# Interface substitutions in a nanobody against a CDGSH-type protein

The nanobody covered a surface of helix, strand and loop residues on an iron-binding CDGSH-type zinc finger domain-containing protein from Chlorophyta. This surface combined a nonpolar patch with a histidine and several charged side chains.

Target sequence: MAMSLRASLARVAAQPARVGRRSVVSVQATGVINPSVKKDLDKVVDTIKADEIEGKKGVFCRCWRSAKFPYCDGKHAAHNKETGDNVGPLIIEKP

Starting binder: QVQLVESGGGLVQAGGSLRLSCAASGADSNFFDMTWFRQAPGKEREFVAAVMLFGGGTTYLPSVKGRFTISRDNAKNTVYLQMSSLKPEDTAVYYCGGEGLDYSRGGHAKYYWGQGTQVTVSS

Predicted structure:
């Protein structure tokens, strides 16, 4: 059936706390934040010491699409153009 | 005061090559990436390639990967797009863009665009 969505809430009317619990659960099957980076690990965590950054700035991925993760490779620009998103890297500047 | 100036466009036969240049100038050019986009007549602007100015990462539109190479000359503050094996479908106005830190806004990024350079590939 059409999913009318119930947001019945709708009349729902905007219930703040009940947002999307069940329904969007299956978002997990399609809308994961990390689609491809190091999926053989239980959790992706990277540690970078500031003095390991070469040059004046380190530029790090926040789009989860970089082929050089955790460093940015510019894929955020392609992602934003394709989806209308506004994600950009984290930039750490050294003194 | 920051300006992006493109050059290198022109008419070329299919199979040929061109090199586009994008020179960034300004007293405070704090770019962290530079990007090429293109827009063919009647179509939306399309991402082509990007290069990170720190760390050197690059990304390409799949249909140009292997034919186009983006590169940077740090000393000249210039980014190039080397285009090879050109096809008529590559015909477009090519725009250079760049993301720079705007310290007057707490380090948020500001986008800069060039005026575009025409590339026409004839069969």
């Amino acid at each position: 059936m059409a999913m009318s969505l119930r947001a019945s809430l709708a009349r729902v009317a905007a219930q703040p706390a009940r947002v999307g619990r069940r329904s969007v659960v299956s978002v997990q099957a399609t809308g994961v934040i990390n689609p491809s980076v190091k999926k053989d690990l239980d959790k992706v965590v990277d540690t970078i010491k500031a003095d390991e950054i070469e040059g004046k700035k380190g530029v790090f991925c926040r789009c989860w699409r970089s082929a050089k993760f955790p460093y940015c490779d510019g894929k955020h620009a392609a992602h934003n153009k394709e989806t209308g998103d506004n994600v950009g890297p984290l930039i750490i500047e050294k003194p | 005061q920051v300006q992006l100036v493109e050059s290198g466009g022109g008419l070329v036969q299919a199979g040929g090559s061109l090199r586009l240049s994008c020179a960034a100038s300004g007293a405070d050019s704090n770019f962290f990436d530079m990007t090429w986009f293109r827009q063919a007549p009647g179509k939306e602007r399309e991402f082509v390639a990007a290069v990170m100015l720190f760390g050197g990462g690059t990304t390409y539109l799949p249909s140009v990967k292997g034919r186009f190479t983006i590169s940077r000359d740090n000393a000249k503050n210039t980014v190039y797009l080397q285009m090879s094996s050109l096809k008529p479908e590559d015909t477009a106005v090519y725009y250079c863009g760049g993301e720079g830190l705007d310290y007057s806004r707490g380090g948020h990024a500001k986008y800069y665009w060039g005026q575009g350079t025409q590339v026409t590939v004839s069969s």

All structures and outcomes were computed predictions, with no experimental support. Residues are numbered sequentially along each chain, not by an antibody scheme. Each step modified the baseline, the best design up to that point.

## 1. F32Y+D33K+G56K+Y103N

In the starting binder, Phe32 of CDR1 rested on target Pro89 and Ile91, and Gly56 of CDR2 grazed target Lys68. Asp33 of CDR1 and Tyr103 of CDR3 hydrogen-bonded to target His76 and Glu93, respectively. The four substitutions were predicted to destabilize the complex severely, and no reliable pose emerged. Charge reversal at 33 and shortening at 103 may have broken both hydrogen bonds.

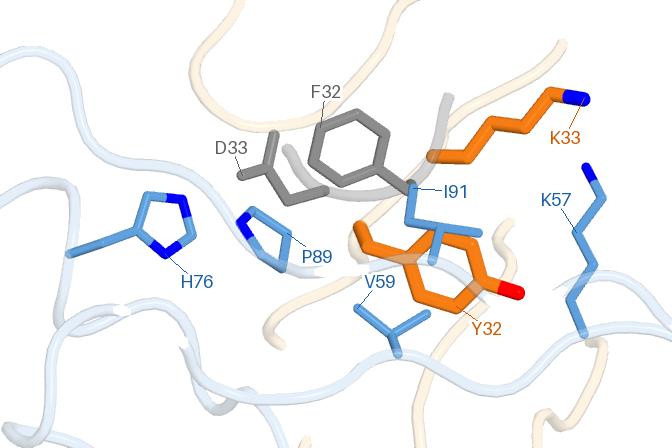
F32Y+D33K near target His76, Pro89 and Ile91, with old side chains gray, new ones orange and target residues blue. Only one of the repeated predictions is pictured each time, with dashes for its possible hydrogen bonds; the text follows the consensus of the predictions, so the two can differ.

## 2. D33E+F54W+T58N+Y103F

Binder Phe54 lay against target Lys57 and Val59, Thr58 brushed target Asp73, and Asp33 and Tyr103 held the bonds just described. With these substitutions, binding was expected to fall far below the baseline. The variant could not be placed confidently. Loss of the Tyr103 hydroxyl was one plausible cause among several.

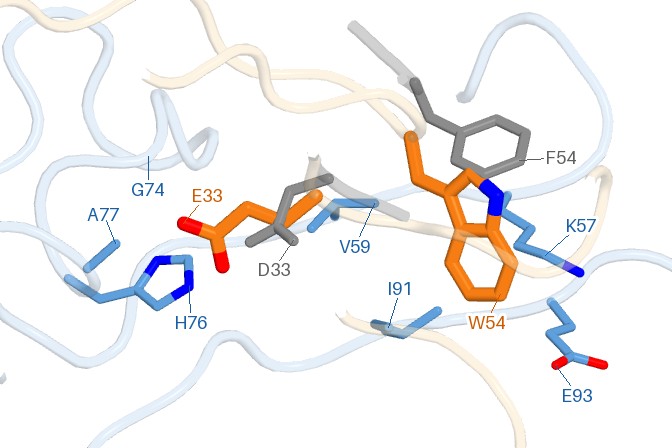
F54W+D33E near target Lys57, Val59 and His76.

## 3. F54N+T58Y

This step removed the CDR2 ring lying on target Lys57 and Val59 and added one beside target Asp73. When the pair was introduced, predicted binding weakened greatly, leaving no dependable pose. Asparagine may have been too short to cover that patch, or tyrosine too bulky for position 58.

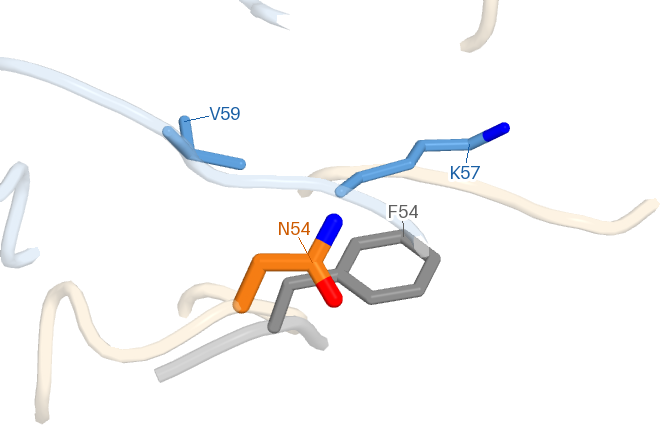
F54N beside target Lys57 and Val59.

## 4. F32V+F54D+T59K

Binder Thr59 hydrogen-bonded to the side chain of target Asp73 and the backbone of Asp73 and Lys75, while both phenylalanines supplied packing. The computed effect of replacing all three was a large reduction in binding. Contacts could not be assigned, but smaller side chains probably sacrificed packing, and lysine may have been repelled by target Lys75.

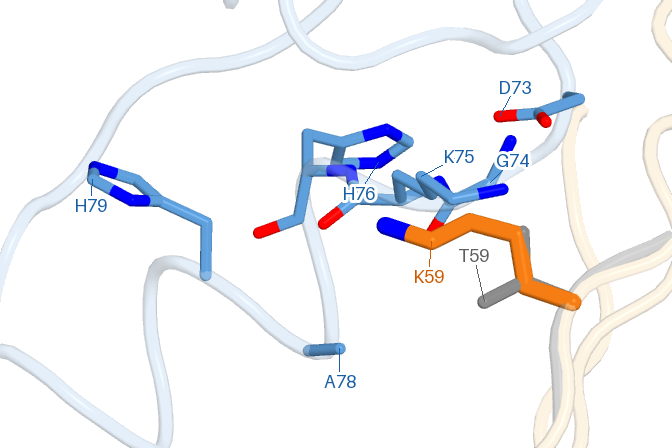
T59K near target Asp73, Gly74 and Lys75.

## 5. F32Y+D33W

Both substitutions enlarged CDR1 residues, one on target Pro89 and Ile91 and the other bonded to target His76. The variant was predicted to engage the target less strongly than the baseline, and its pose was uncertain. Crowding by tryptophan seemed a likelier cause than the added hydroxyl.

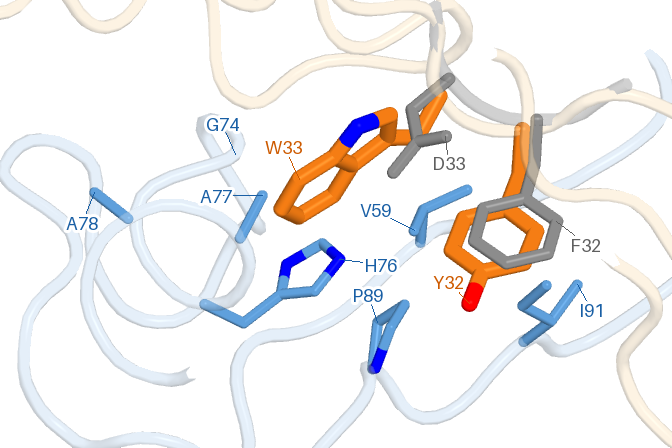
F32Y+D33W near target His76, Pro89 and Ile91.

## 6. F32Y+F54Y+K110I

Hydroxyls were added to the binder rings at 32, on target Pro89 and Ile91, and at 54, on target Lys57 and Val59. Binder Lys110 had no persistent contact. The three substitutions were predicted to stabilize the complex, and the variant became the baseline.

Both tyrosines kept the partners of the phenylalanines, suggesting that these sites had room for a polar ring edge, and Ile110 made no lasting contact. The contacts did not explain the gain.

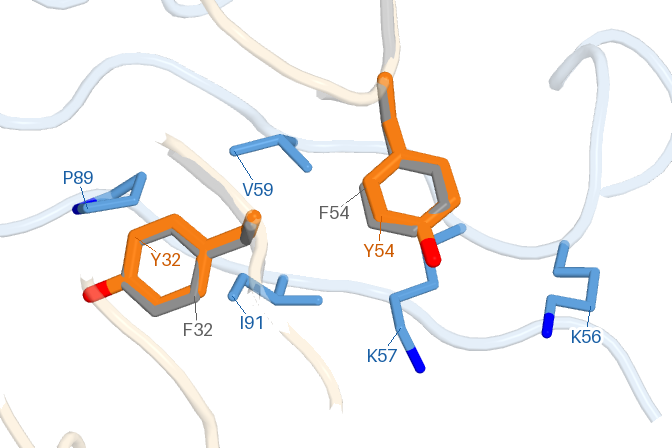
F32Y+F54Y against target Lys57, Val59, Pro89 and Ile91.

## 7. Y54F+Y103A

Binder Tyr54 lay on target Lys57 and Val59, while Tyr103 now hydrogen-bonded to both target Lys57 and Glu93. Once both were replaced, binding was expected to drop sharply, and no reliable pose remained. Because Phe54 had been compatible with the starting interface, truncation of Tyr103 was the more probable cause.

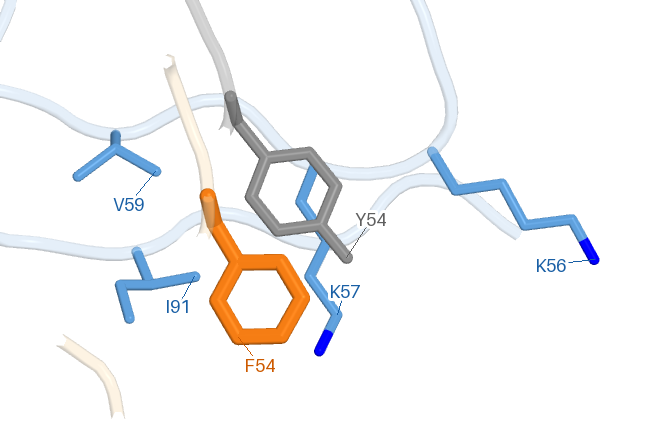
Y54F beside target Lys57 and Val59.

## 8. N30I+L101M

Binder Asn30 skimmed target Lys57, and Leu101 of CDR3 sat against target Ile91. Introducing the pair weakened modelled binding greatly and left the pose unresolved. Flexible methionine may have fitted Ile91 less well than branched leucine, although N30I could also have disturbed CDR1.

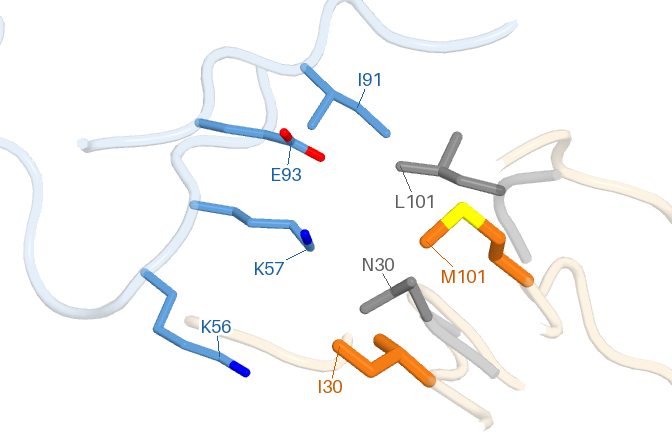
N30I+L101M near target Lys57, Ile91 and Glu93.

## 9. M52S+Y54F+G57S+A109M

Binder Met52 lay along the target loop from Cys72 to Gly74, and Tyr54 covered target Lys57 and Val59. Binder Gly57 grazed target Lys68 and Asp73, whereas Ala109 had no regular partner. The predicted effect was a large reduction in binding, without a trustworthy pose. Serine probably could not replace the long nonpolar surface of methionine.

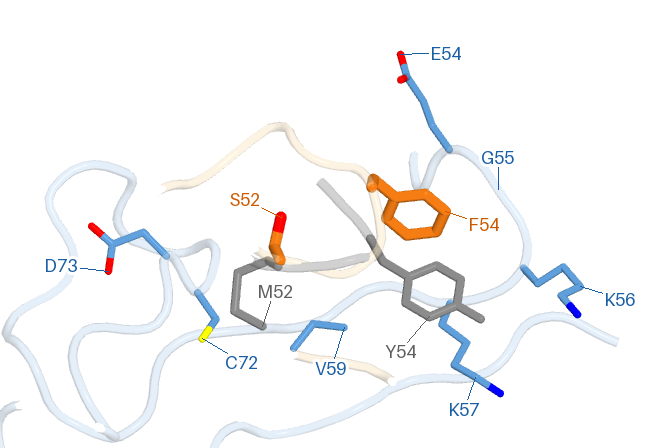
M52S+Y54F near target Lys57, Val59, Cys72 and Asp73.

## 10. D33V+G57A

Binder Asp33 hydrogen-bonded to target His76, and binder Gly57 only brushed target Lys68 and Asp73. The variant was predicted to engage the target far more strongly than the baseline, and both substitutions were carried forward.

The pose shifted. Ala57 packed against target Asp73, while Val33 lightly touched target Gly74 and His76. Binder Glu99 gained packing on His76, and Met52 lost its packing on Gly74. Removing one of two carboxylates near His76 may have eased repulsion and the cost of burying charge, while the alanine methyl may have filled a gap. Neither substitution was tested alone.

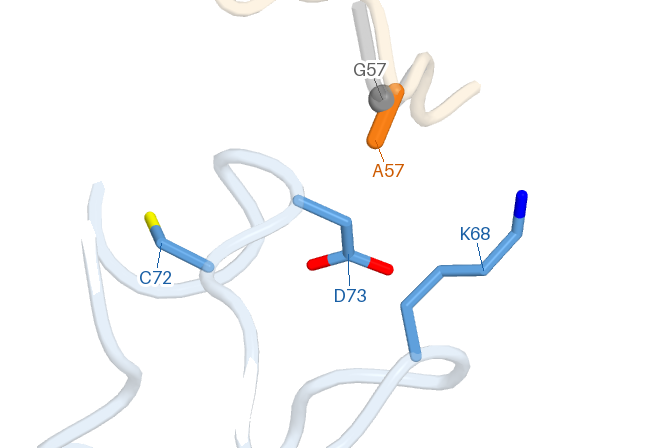
G57A near target Lys68, Cys72 and Asp73.

## 11. M52L+T58V

Binder Met52 now contacted target Val59, Cys72 and Asp73, with Thr58 at the edge of Asp73. The substitutions were predicted to destabilize the complex. Both new residues kept those partners, and binder Ala57 also reached target Lys68, so the contacts offered no clear explanation. Branched leucine may have followed the loop less closely than methionine.

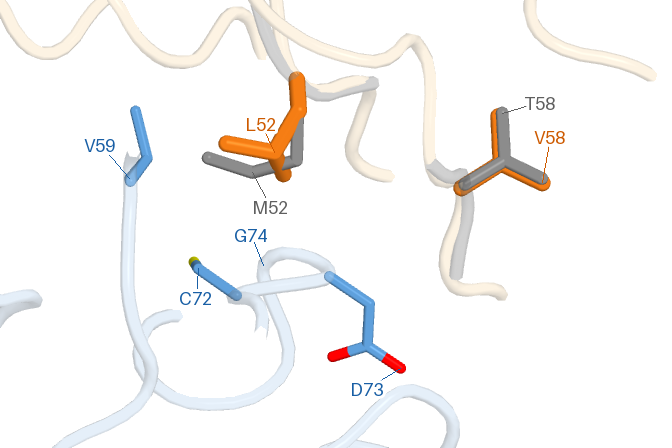
M52L+T58V near target Val59, Cys72 and Asp73.

## 12. T59K+L101V

Binder Thr59 bonded to target Asp73 and leaned on Lys75, while Leu101 covered target Ile91. With both replaced, binding was expected to decrease steeply. As with T59K in step 4, no credible pose resulted. Lysine probably could not reproduce the short hydroxyl bonds, and valine may have fallen short of Ile91.

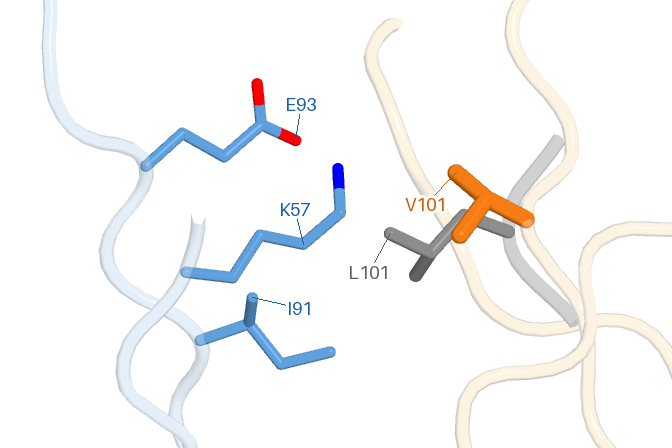
L101V near target Lys57, Ile91 and Glu93.

## 13. D28T+S29D+H108N

Binder Asp28, Ser29 and His108 had no sustained contact with the target. When they were substituted, predicted binding stayed about the same, and the baseline was retained. The pose moved, but the new residues also found no partners, which probably explained the tolerance.

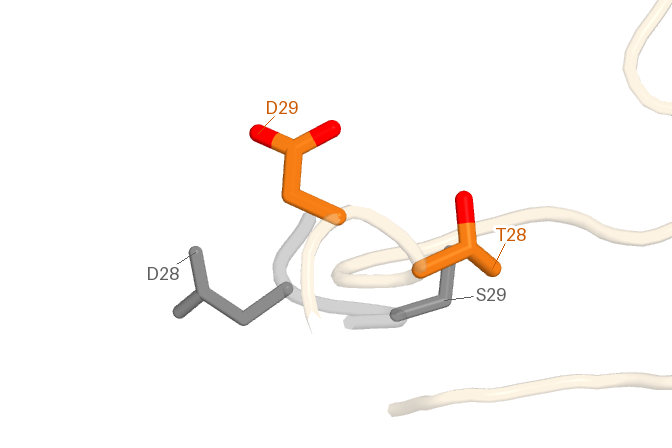
D28T+S29D, with no target residue near enough to draw.

## 14. T58L+T59S+Y112F

Binder Thr58 grazed target Asp73, Thr59 bonded to its backbone and side chain, and Tyr112 had no stable contact. The computed effect on binding was neutral, and the variant was not adopted. Ser59 lost the side-chain bond but kept the backbone bond and packed on target Asp73 and Lys75, suggesting that a small hydroxyl residue sufficed. Leu58 and Phe112 remained peripheral.

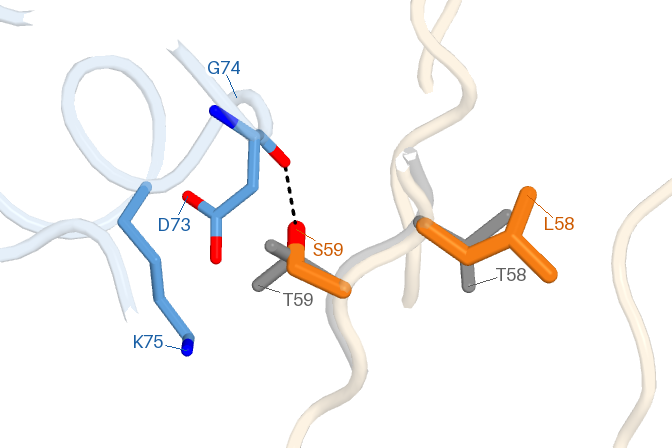
T58L+T59S beside target Asp73, Gly74 and Lys75.

## 15. V33N+R105N

Binder Val33 lightly touched target Gly74 and His76, and Arg105 lacked a steady partner. In the model, the variant engaged the target less strongly than the baseline. Asn33 skimmed the same residues and target Ala77 without forming a hydrogen bond. Its amide may have shed water without compensation, though R105N could have contributed.

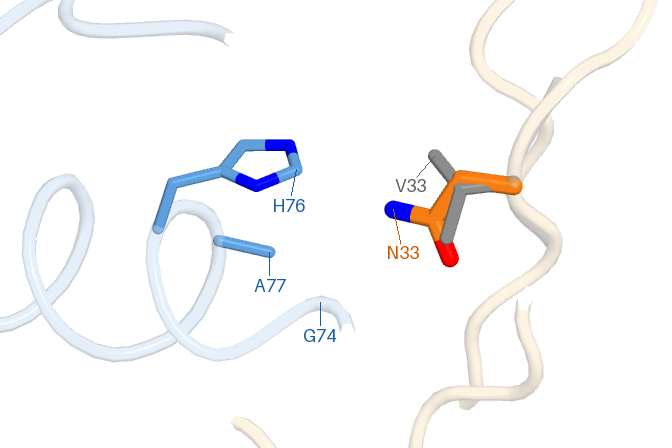
V33N near target Gly74, His76 and Ala77.

## 16. Y54E+Y112R

Binder Tyr54 rested on target Lys57 and Val59, while Tyr112 made no lasting contact. The pair left the predicted stability of the complex about unchanged, so the baseline stood. Glu54 kept both partners. Its methylenes and an attraction to Lys57 may have compensated for the ring.

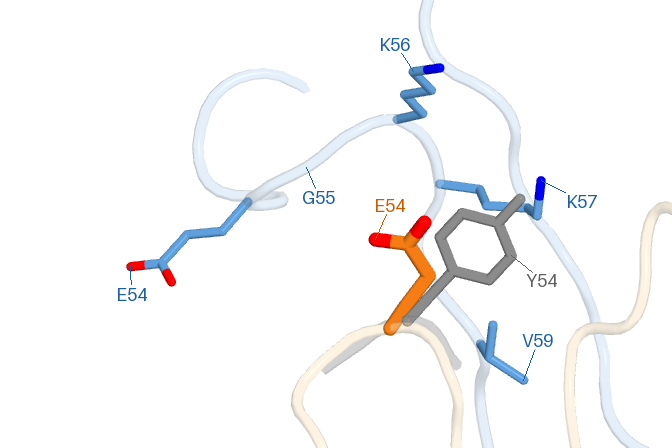
Y54E near target Lys56, Lys57 and Val59.

## 17. D28T+S29D+F31L+Y111P

None of binder Asp28, Ser29, Phe31 or Tyr111 contacted the target consistently. With all four replaced, binding was expected to increase, and the variant became the baseline.

The backbone of Asp29 hydrogen-bonded to target Lys57, and binder Tyr54 gained a bond to the same lysine. The other three new residues had no steady contacts. Since D28T+S29D had brought no gain in step 13, F31L or Y111P may have helped indirectly by reshaping the loops.

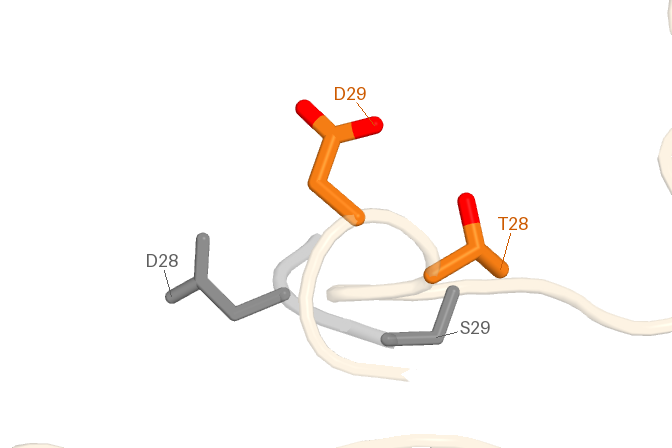
D28T+S29D, with no target residue within drawing range.

## 18. Y54S+L101H+Y103A

Binder Tyr54 engaged target Lys57 and Val59, Leu101 lay on target Lys57 and Ile91, and Tyr103 bonded to target Glu93. Introducing the substitutions weakened predicted binding. Ser54 and Ala103 scarcely reached their partners. His101 bonded to Lys57 and packed on Ile91 and Glu93, and binder Tyr32 reached Val59, but these gains apparently did not offset the loss of two large side chains.

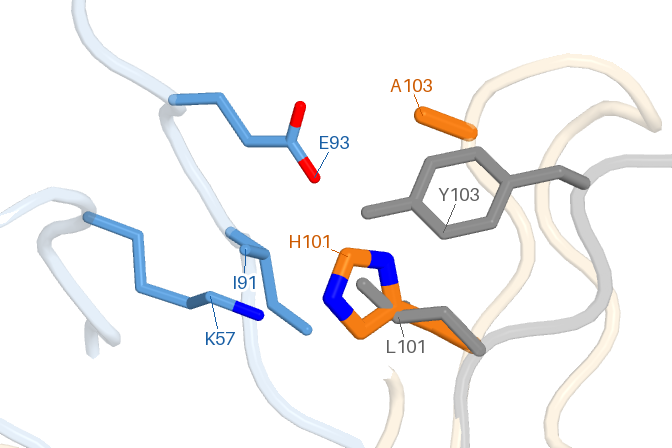
L101H+Y103A near target Lys57, Ile91 and Glu93.

## 19. Y32F+M52G

Binder Tyr32 covered target Pro89 and Ile91, and Met52 spanned target Val59, Cys72 and Asp73. The predicted effect was a large reduction in binding. Phe32 kept its partners and added Val59, but Gly52 hardly met the loop, and binder Thr59 lost its hydrogen bonds to Asp73. Methionine therefore seemed to support neighboring contacts as well as its own.

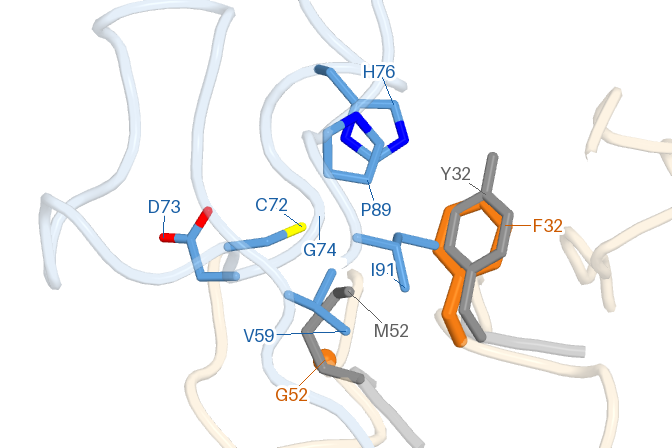
Y32F+M52G near target Val59, Cys72, Asp73, Pro89 and Ile91.

## The best design and what the target favored

The design from step 17 was the best overall. It carried the substitutions of steps 6, 10 and 17, had a confidently modelled interface, and was predicted to bind far better than the starting nanobody.

Final binder: QVQLVESGGGLVQAGGSLRLSCAASGATDNLYVMTWFRQAPGKEREFVAAVMLYGGATTYLPSVKGRFTISRDNAKNTVYLQMSSLKPEDTAVYYCGGEGLDYSRGGHAIPYWGQGTQVTVSS

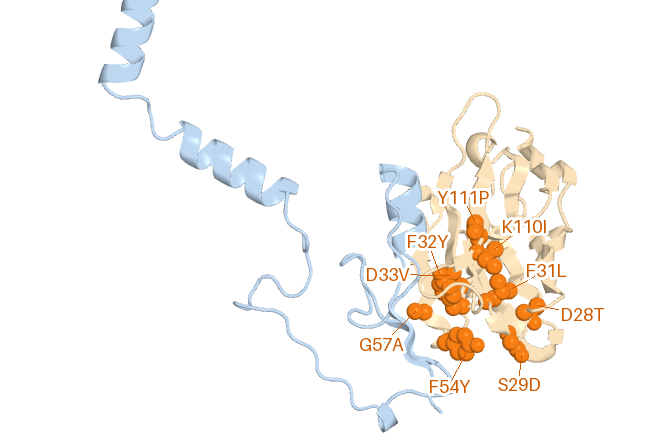
The final complex, with the target pale blue, the binder pale orange and side chains that differ from the start as orange spheres.

Substitutions always came in groups, so preferences at single positions remained inferences. At the target loop around Asp73, the predictions favored a binder with methionine at 52, alanine at 57 and threonine or serine at 59. Beside target His76, they favored a small nonpolar valine at 33, with binder Glu99 supplying the hydrogen bond. Framework Phe37 and Phe47, never varied, covered the target helix at Lys81, Ala77 and Ala78.

Over the target strands, the predictions favored an aromatic ring at binder position 32 and leucine at 101, both against target Ile91, and tyrosine at 103 to reach target Glu93. Position 54 suited tyrosine or glutamate, each able to pack on target Lys57 and Val59. The changes to avoid, all seen only in variants with weaker predicted binding, were replacement of Met52, Leu101 or Tyr103, short side chains at 54, lysine at 59, and bulky or polar replacements at 33.